# Editing a minibinder against a bacterial DUF3764 protein

A methionine sits on a helix of a bacterial DUF3764 domain-containing protein, offering a flexible, greasy side chain for a partner to lean on. This protein is our target, and the partner is a 64-residue minibinder. Nothing here has been assayed: the structures and all effects on binding are a model's predictions.

Target sequence: MTETTVLDFRLSNSFEEYRDHMNAPEQQAMFAQMGVSTFYIGVCKDDPTRATVMFQGPENVLHDVFINPETKPVVEASGHVYDGTVITRWLA

Starting binder: PPLFEPKDEKTFLYYLPLMRIIIRYLRRRRRERGGGSEEEEEIERRLERAYRALLREYERRRAQ

A model of the two together, with the target as the first chain:
């Protein structure tokens, strides 16, 4: 069963910098190794410090990697402010 | 060989911890399930090889 994971979060860098990191071949290769793909990366029109990313992949994989506390410094290196991230998970 | 060509030290410092986190998660998941599918085990082996290749390259560059 596949799972959509939606992350809603604050940026500590520009959206352009964040987007370029997320779209980099290196980063996409890492997602692919987890069986995960991004299908939406966007910034809030009314607040350029707020972003959303939507992932498709196997159940629990993205979520469980994200909530591991060791993930925080890695995620924050991309400009994604870890604390305050809202996670929603959807089945199809 | 690594999954990608590292450009600079930031690449190593970002992707080495990330790969380790993912590998540890995949190993734990396989243990909890009493084994994995052939596909899951191949992903794990491939990522382990890529991690070791990237780590070896990082250590090589630092030794220079």
């Amino acid at each position: 069963m596949t799972e959509t994971t939606v992350l809603d979060f604050r940026l500590s860098n520009s959206f352009e910098e964040y987007r370029d990191h997320m779209n980099a071949p290196e980063q996409q290769a890492m997602f692919a190794q987890m069986g995960v793909s991004t299908f939406y990366i966007g910034v809030c029109k009314d607040d350029p410090t707020r972003a959303t990313v939507m992932f498709q992949g196997p159940e629990n994989v993205l979520h469980d990697v994200f909530i591991n506390p060791e993930t925080k410094p890695v995620v924050e290196a991309s400009g994604h402010v870890y604390d305050g991230t809202v996670i929603t998970r959807w089945l199809a | 060989p690594p999954l990608f060509e590292p450009k600079d030290e930031k690449t190593f410092l970002y992707y080495l911890p990330l790969m380790r986190i993912i590998i540890r998660y995949l190993r734990r998941r396989r243990r909890e399930r009493g084994g994995g599918s052939e596909e899951e085990e191949e992903i794990e082996r491939r990522l382990e090889r890529a991690y070791r290749a990237l780590l070896r390259e990082y250590e090589r560059r630092r030794a220079q």

That methionine is target Met30, and the binder's first helix meets it with Tyr15, Leu18 and Met19. A long loop precedes this helix, and a second helix follows. Each variant makes one edit to the working design, the best binder so far.

## p.Ile21Tyr

A tyrosine at binder position 21 is predicted to diminish binding. The original isoleucine, on the first helix, rests against target Glu70. The larger ring may not fit there, though the variant has no reliable pose to confirm this. Isoleucine stays.

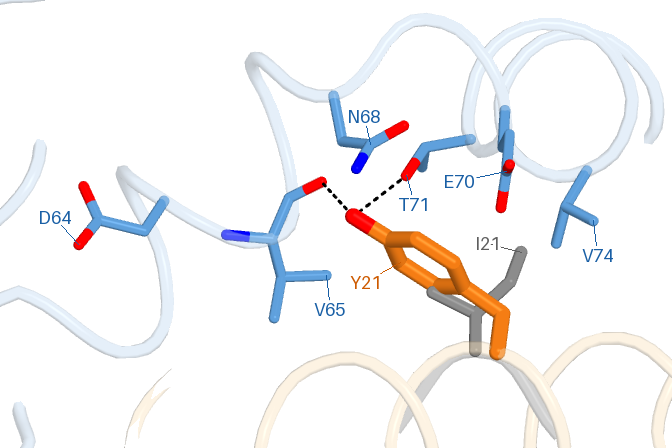
p.Ile21Tyr, with the old side chain in gray, the new in orange, and target residues including Glu70 and Val74 in blue. Each close-up shows one of several predicted models, with close polar atoms joined by dashes; the discussion ignores those that don't recur across predictions.

## p.Tyr14Gln

This edit is predicted to be harmful and is dropped. From the binder's loop, Tyr14 hydrogen-bonds to target His21 and Gln27 and lies against His21, Val74 and Ala77. Glutamine's placement is uncertain; it can form hydrogen bonds, but probably cannot cover the surface a ring does.

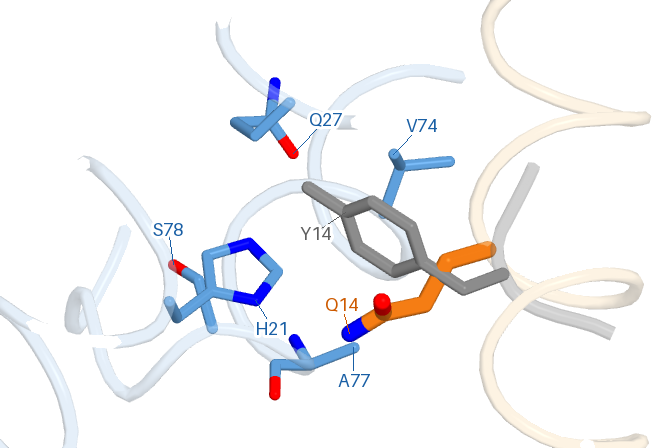
p.Tyr14Gln near target His21, Gln27, Val74 and Ala77.

## p.Tyr15Gln

Glutamine one position along is predicted to diminish binding sharply. Binder Tyr15 nestles among target Glu26, Gln27 and Met30, hydrogen-bonding to Gln27's side chain and backbone. No dependable pose emerges with glutamine, which likely lacks the reach and breadth for this job, so tyrosine remains.

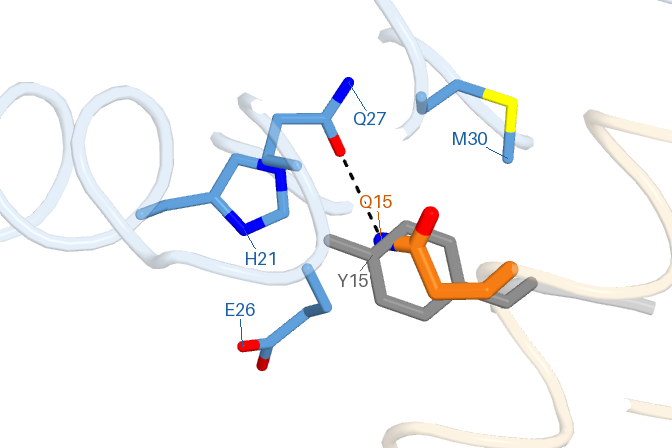
p.Tyr15Gln beside target Glu26, Gln27 and Met30.

## p.Leu47Tyr

On the binder's second helix, p.Leu47Tyr is predicted to be harmful. Leucine touches target Gln33, while tyrosine leaves the complex poorly defined, perhaps because its rigid ring crowds that spot. The starting binder is still the working design.

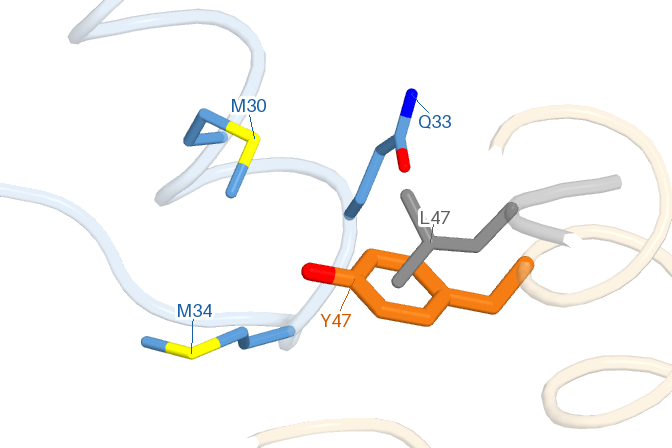
p.Leu47Tyr with target Met30, Gln33 and Met34.

## p.Pro1Leu

Changing the binder's first residue to leucine is predicted to boost binding. Neither residue holds a steady target contact, but elsewhere binder Ile22 gains packing against target Val65, and binder Leu47 against target Met30. The benefit therefore looks indirect. Leu1 joins the working design.

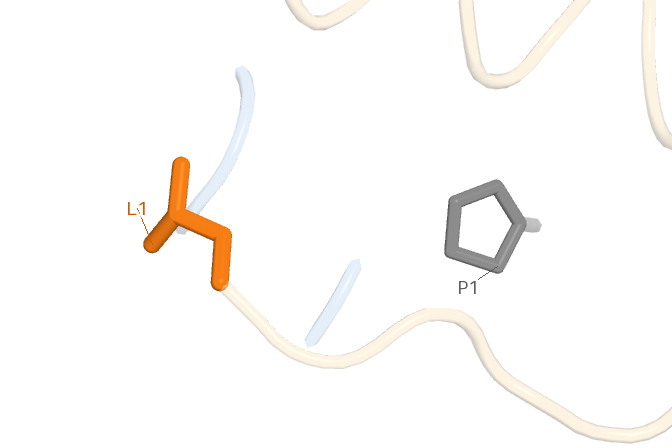
p.Pro1Leu, with the old binder laid onto the new pose and no target residue near enough to draw.

## p.Arg29Glu

Reversing this first-helix charge is predicted to diminish binding. Arginine donates a hydrogen bond to the backbone of target Glu59; glutamate cannot, and finds no lasting partner. The pose shifts, and despite new loop contacts, binder Tyr15 and Tyr25 lose hydrogen bonds to target Gln27 and Asp64, respectively. Arginine is retained.

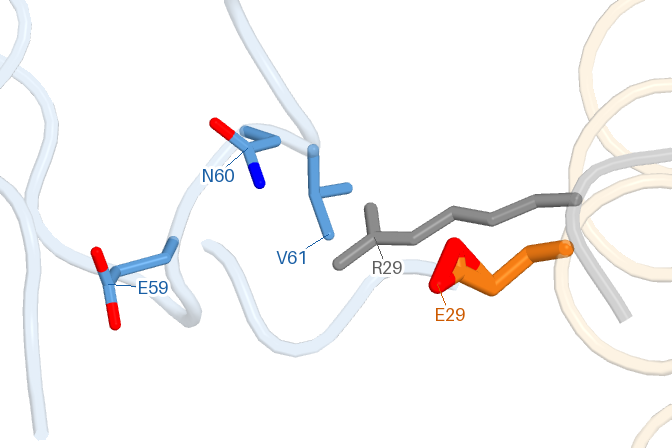
p.Arg29Glu near target Glu59, Asn60 and Val61.

## p.Tyr15Phe

Phenylalanine at binder position 15 is predicted to be very harmful, and is rejected. It keeps the ring but lacks the hydroxyl that lets tyrosine's side chain hydrogen-bond to target Gln27. The complex can no longer be placed with confidence, suggesting that ring packing alone is insufficient.

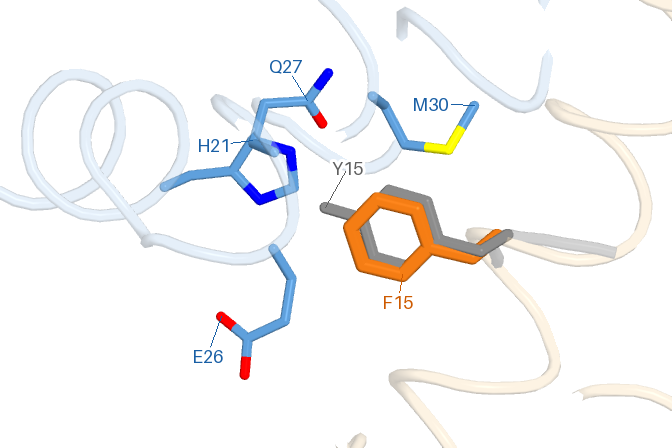
p.Tyr15Phe beside target Glu26, Gln27 and Met30.

## p.Leu47Met

This swap is predicted to be harmless, leaving binding about the same. Leucine and methionine are similarly sized and nonpolar, and both touch target Met30 and Gln33. With nothing gained, the working design keeps leucine.

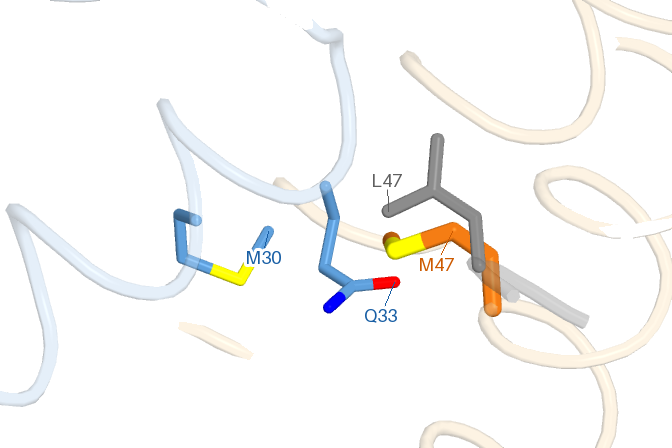
p.Leu47Met with target Met30 and Gln33.

## p.Tyr14Asn

Binding is predicted to diminish greatly with asparagine at binder position 14. Tyrosine here hydrogen-bonds to target His21 and also reaches Val74 and Ala77. Asparagine seems too short to span that patch, although its pose is unresolved. The edit is discarded.

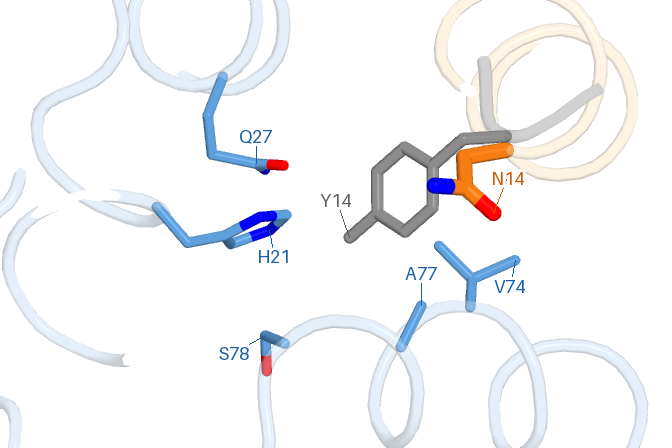
p.Tyr14Asn near target His21, Val74 and Ala77.

## p.Met19Ala

Trimming binder Met19 to alanine is predicted to be severely harmful. The methionine lies against target Met30, a pairing of pliable, nonpolar chains that alanine's methyl group probably cannot maintain. The variant yields no trustworthy pose, and methionine stays.

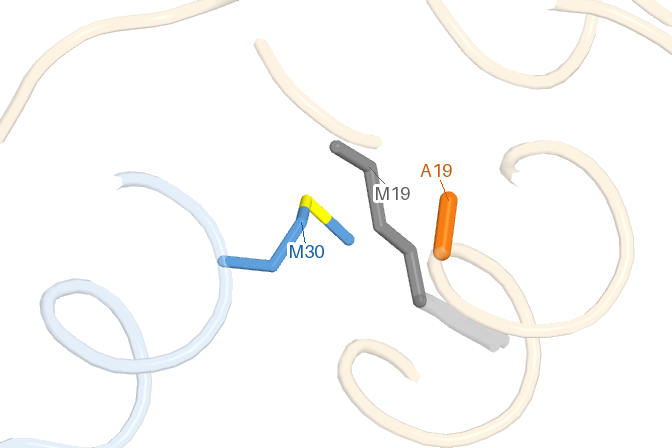
p.Met19Ala opposite target Met30.

## p.Ala50Val

Valine at position 50, on the binder's second helix, is predicted to boost binding substantially. Alanine only grazes target Gln33 and valine has no steady target contact, so direct packing does not explain it.

The binder does shift. Its Pro2 meets target Ala29, while its Lys10 and Tyr14 gain hydrogen bonds to target His21 and Gln27, respectively. Some contacts go, including binder Tyr15's hydrogen bond to the Gln27 side chain, though the backbone bond survives. Valine may change how the binder packs against itself. The edit is carried forward.

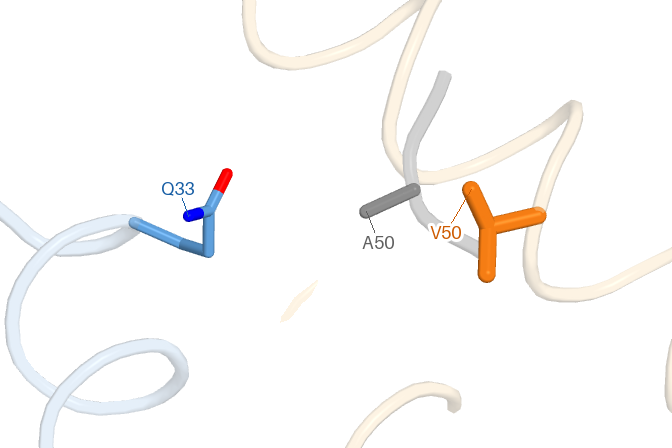
p.Ala50Val near target Gln33.

## p.Leu13Pro

Proline at position 13 of the binder's loop is predicted to be helpful. Neither residue steadily touches the target, but proline restricts the backbone and may brace the neighboring tyrosines. Binder Lys10 gains packing against target His21, while binder Asp8 comes near the like charge of target Glu26, a possible cost. The working design takes Pro13.

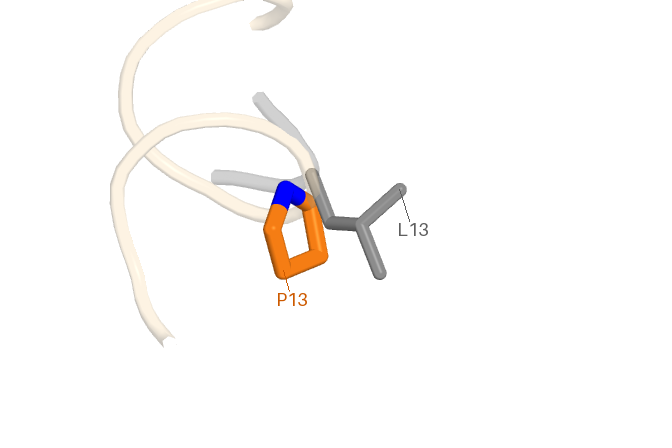
p.Leu13Pro, with no target residue close enough to show.

## p.Tyr14Asn with Pro13 and Val50

In the updated binder, asparagine is again predicted to diminish binding steeply. Tyr14 now hydrogen-bonds to and rests against target His21 and Gln27, while still covering Val74 and Ala77. No convincing pose forms without it, so the altered loop apparently still depends on this tyrosine, which stays.

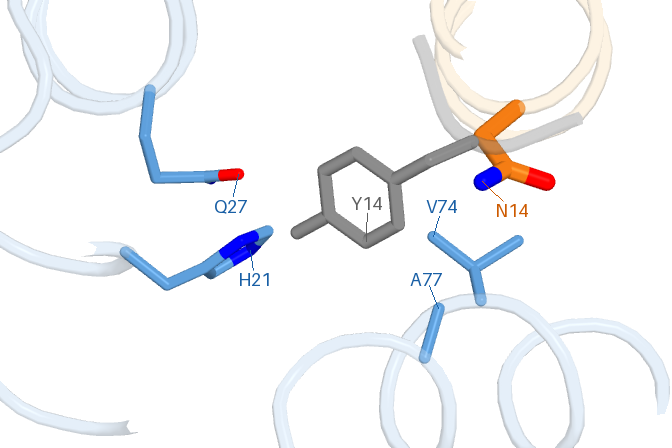
p.Tyr14Asn among target His21, Gln27, Val74 and Ala77.

## p.Tyr15Phe with Pro13 and Val50

Repeated here, this edit is predicted to be highly harmful and is set aside. Binder Tyr15 now hydrogen-bonds only to the backbone of target Gln27, yet removing its hydroxyl still leaves the pose uncertain. That points to the backbone bond as an important anchor.

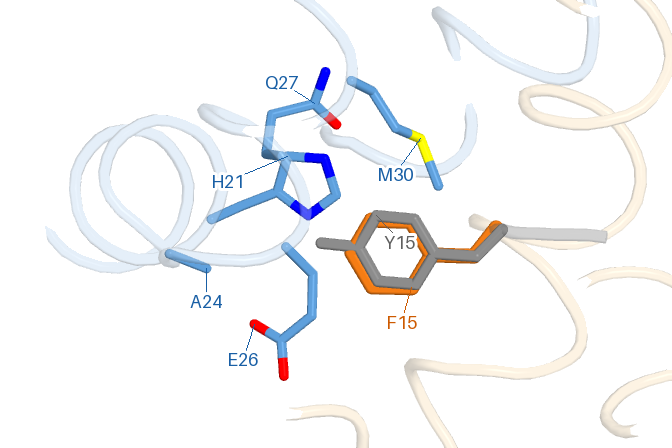
p.Tyr15Phe with target Ala24, Glu26, Gln27 and Met30.

## p.Glu38Arg

This charge reversal on the binder's second helix is predicted to be neutral. Neither glutamate nor arginine keeps contact with the target, which probably explains the indifference. The working design is unchanged.

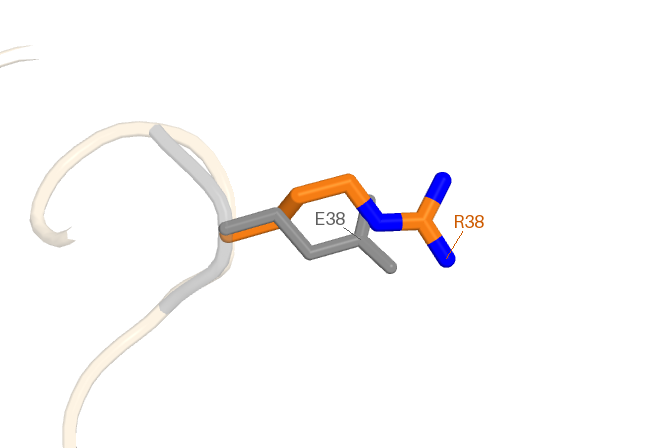
p.Glu38Arg, with no target residue within drawing distance.

## p.Leu47Met with Pro13 and Val50

This time, methionine is predicted to diminish binding greatly. Leucine touches target Gln33, and methionine adds Met30. However, binder Tyr15 loses its packing and backbone hydrogen bond with target Gln27, and binder Ile21 leaves target Val74. These losses may explain why a previously tolerated edit is costly in the shifted pose. Leucine remains.

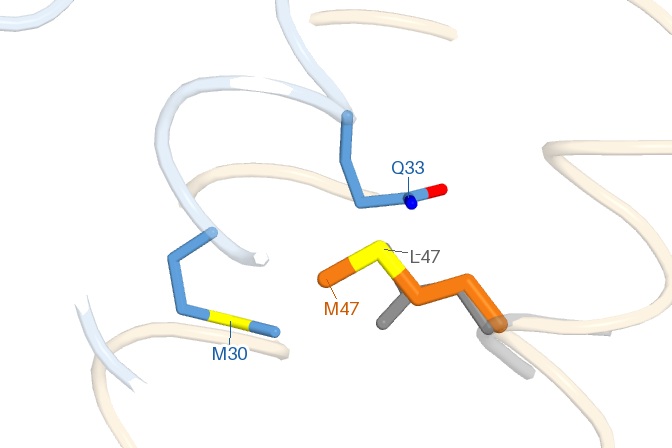
p.Leu47Met beside target Met30 and Gln33.

## p.Phe4Val

Shrinking this binder loop residue is predicted to be very harmful. Phenylalanine spans target Glu26 and Met30, whereas valine reaches only Glu26. Binder Pro2 and Lys10 also lose packing, and Tyr15 loses its bond to the target Gln27 backbone. The ring may help seat the whole loop, and it is kept.

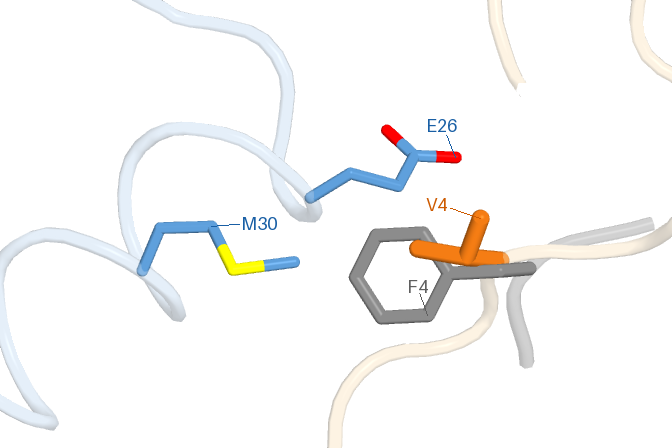
p.Phe4Val near target Glu26 and Met30.

## p.Leu18Met

Methionine at position 18 of the binder's first helix is predicted to diminish binding sharply, and is not adopted. Both residues contact target Met30 and Val74, but binder Tyr15 again loses its hydrogen bond to the target Gln27 backbone. Leucine's branched shape may set the spacing that bond needs.

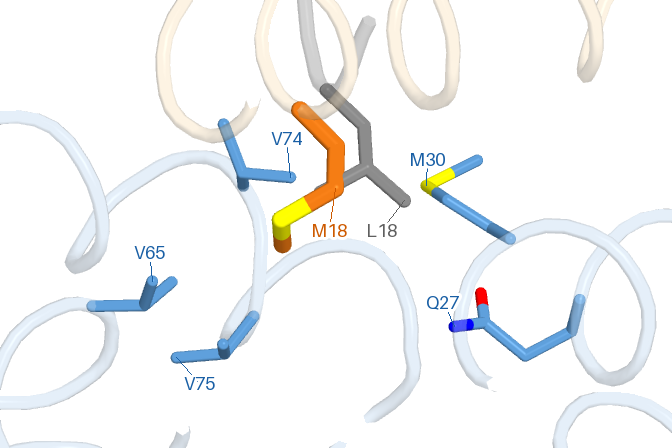
p.Leu18Met amid target Gln27, Met30 and Val74.

## The final design: p.Pro1Leu, p.Leu13Pro and p.Ala50Val

The best design carries these three edits and is predicted to bind far better than the starting binder, with a confidently modelled interface.

Final sequence: LPLFEPKDEKTFPYYLPLMRIIIRYLRRRRRERGGGSEEEEEIERRLERVYRALLREYERRRAQ

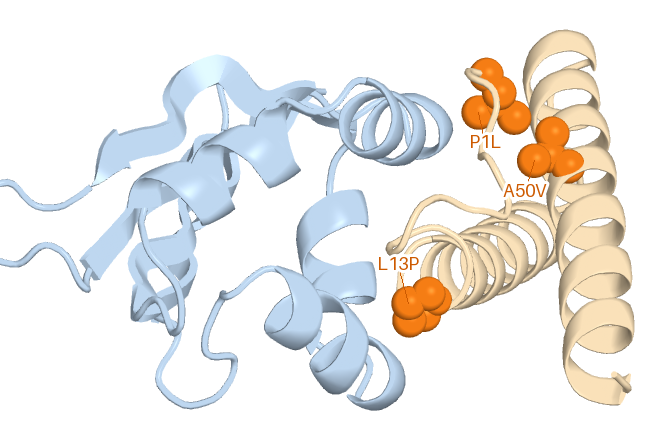
The final complex, with the target in pale blue, the binder in pale orange, and the side chains from p.Pro1Leu, p.Leu13Pro and p.Ala50Val as orange spheres.

## What this target wants

The predictions favor tyrosines at binder positions 14 and 15. The first bridges target His21 and Gln27 to the nonpolar Val74 and Ala77, and the second hydrogen-bonds to the Gln27 backbone. Around target Met30, they favor specific hydrophobic shapes on the binder: a ring at 4, a branched leucine at 18 and a long methionine at 19. Toward the edges, binder Ile21, Arg29 and Leu47 match or outperform the replacements tried.

The predictions disfavor smaller polar residues in place of either tyrosine, bulky tyrosines at 21 or 47, and even conservative swaps that cost Tyr15 its backbone partner. The predicted gains come from positions with little or no target contact when edited, which favors preserving the central contacts and tuning the binder around them.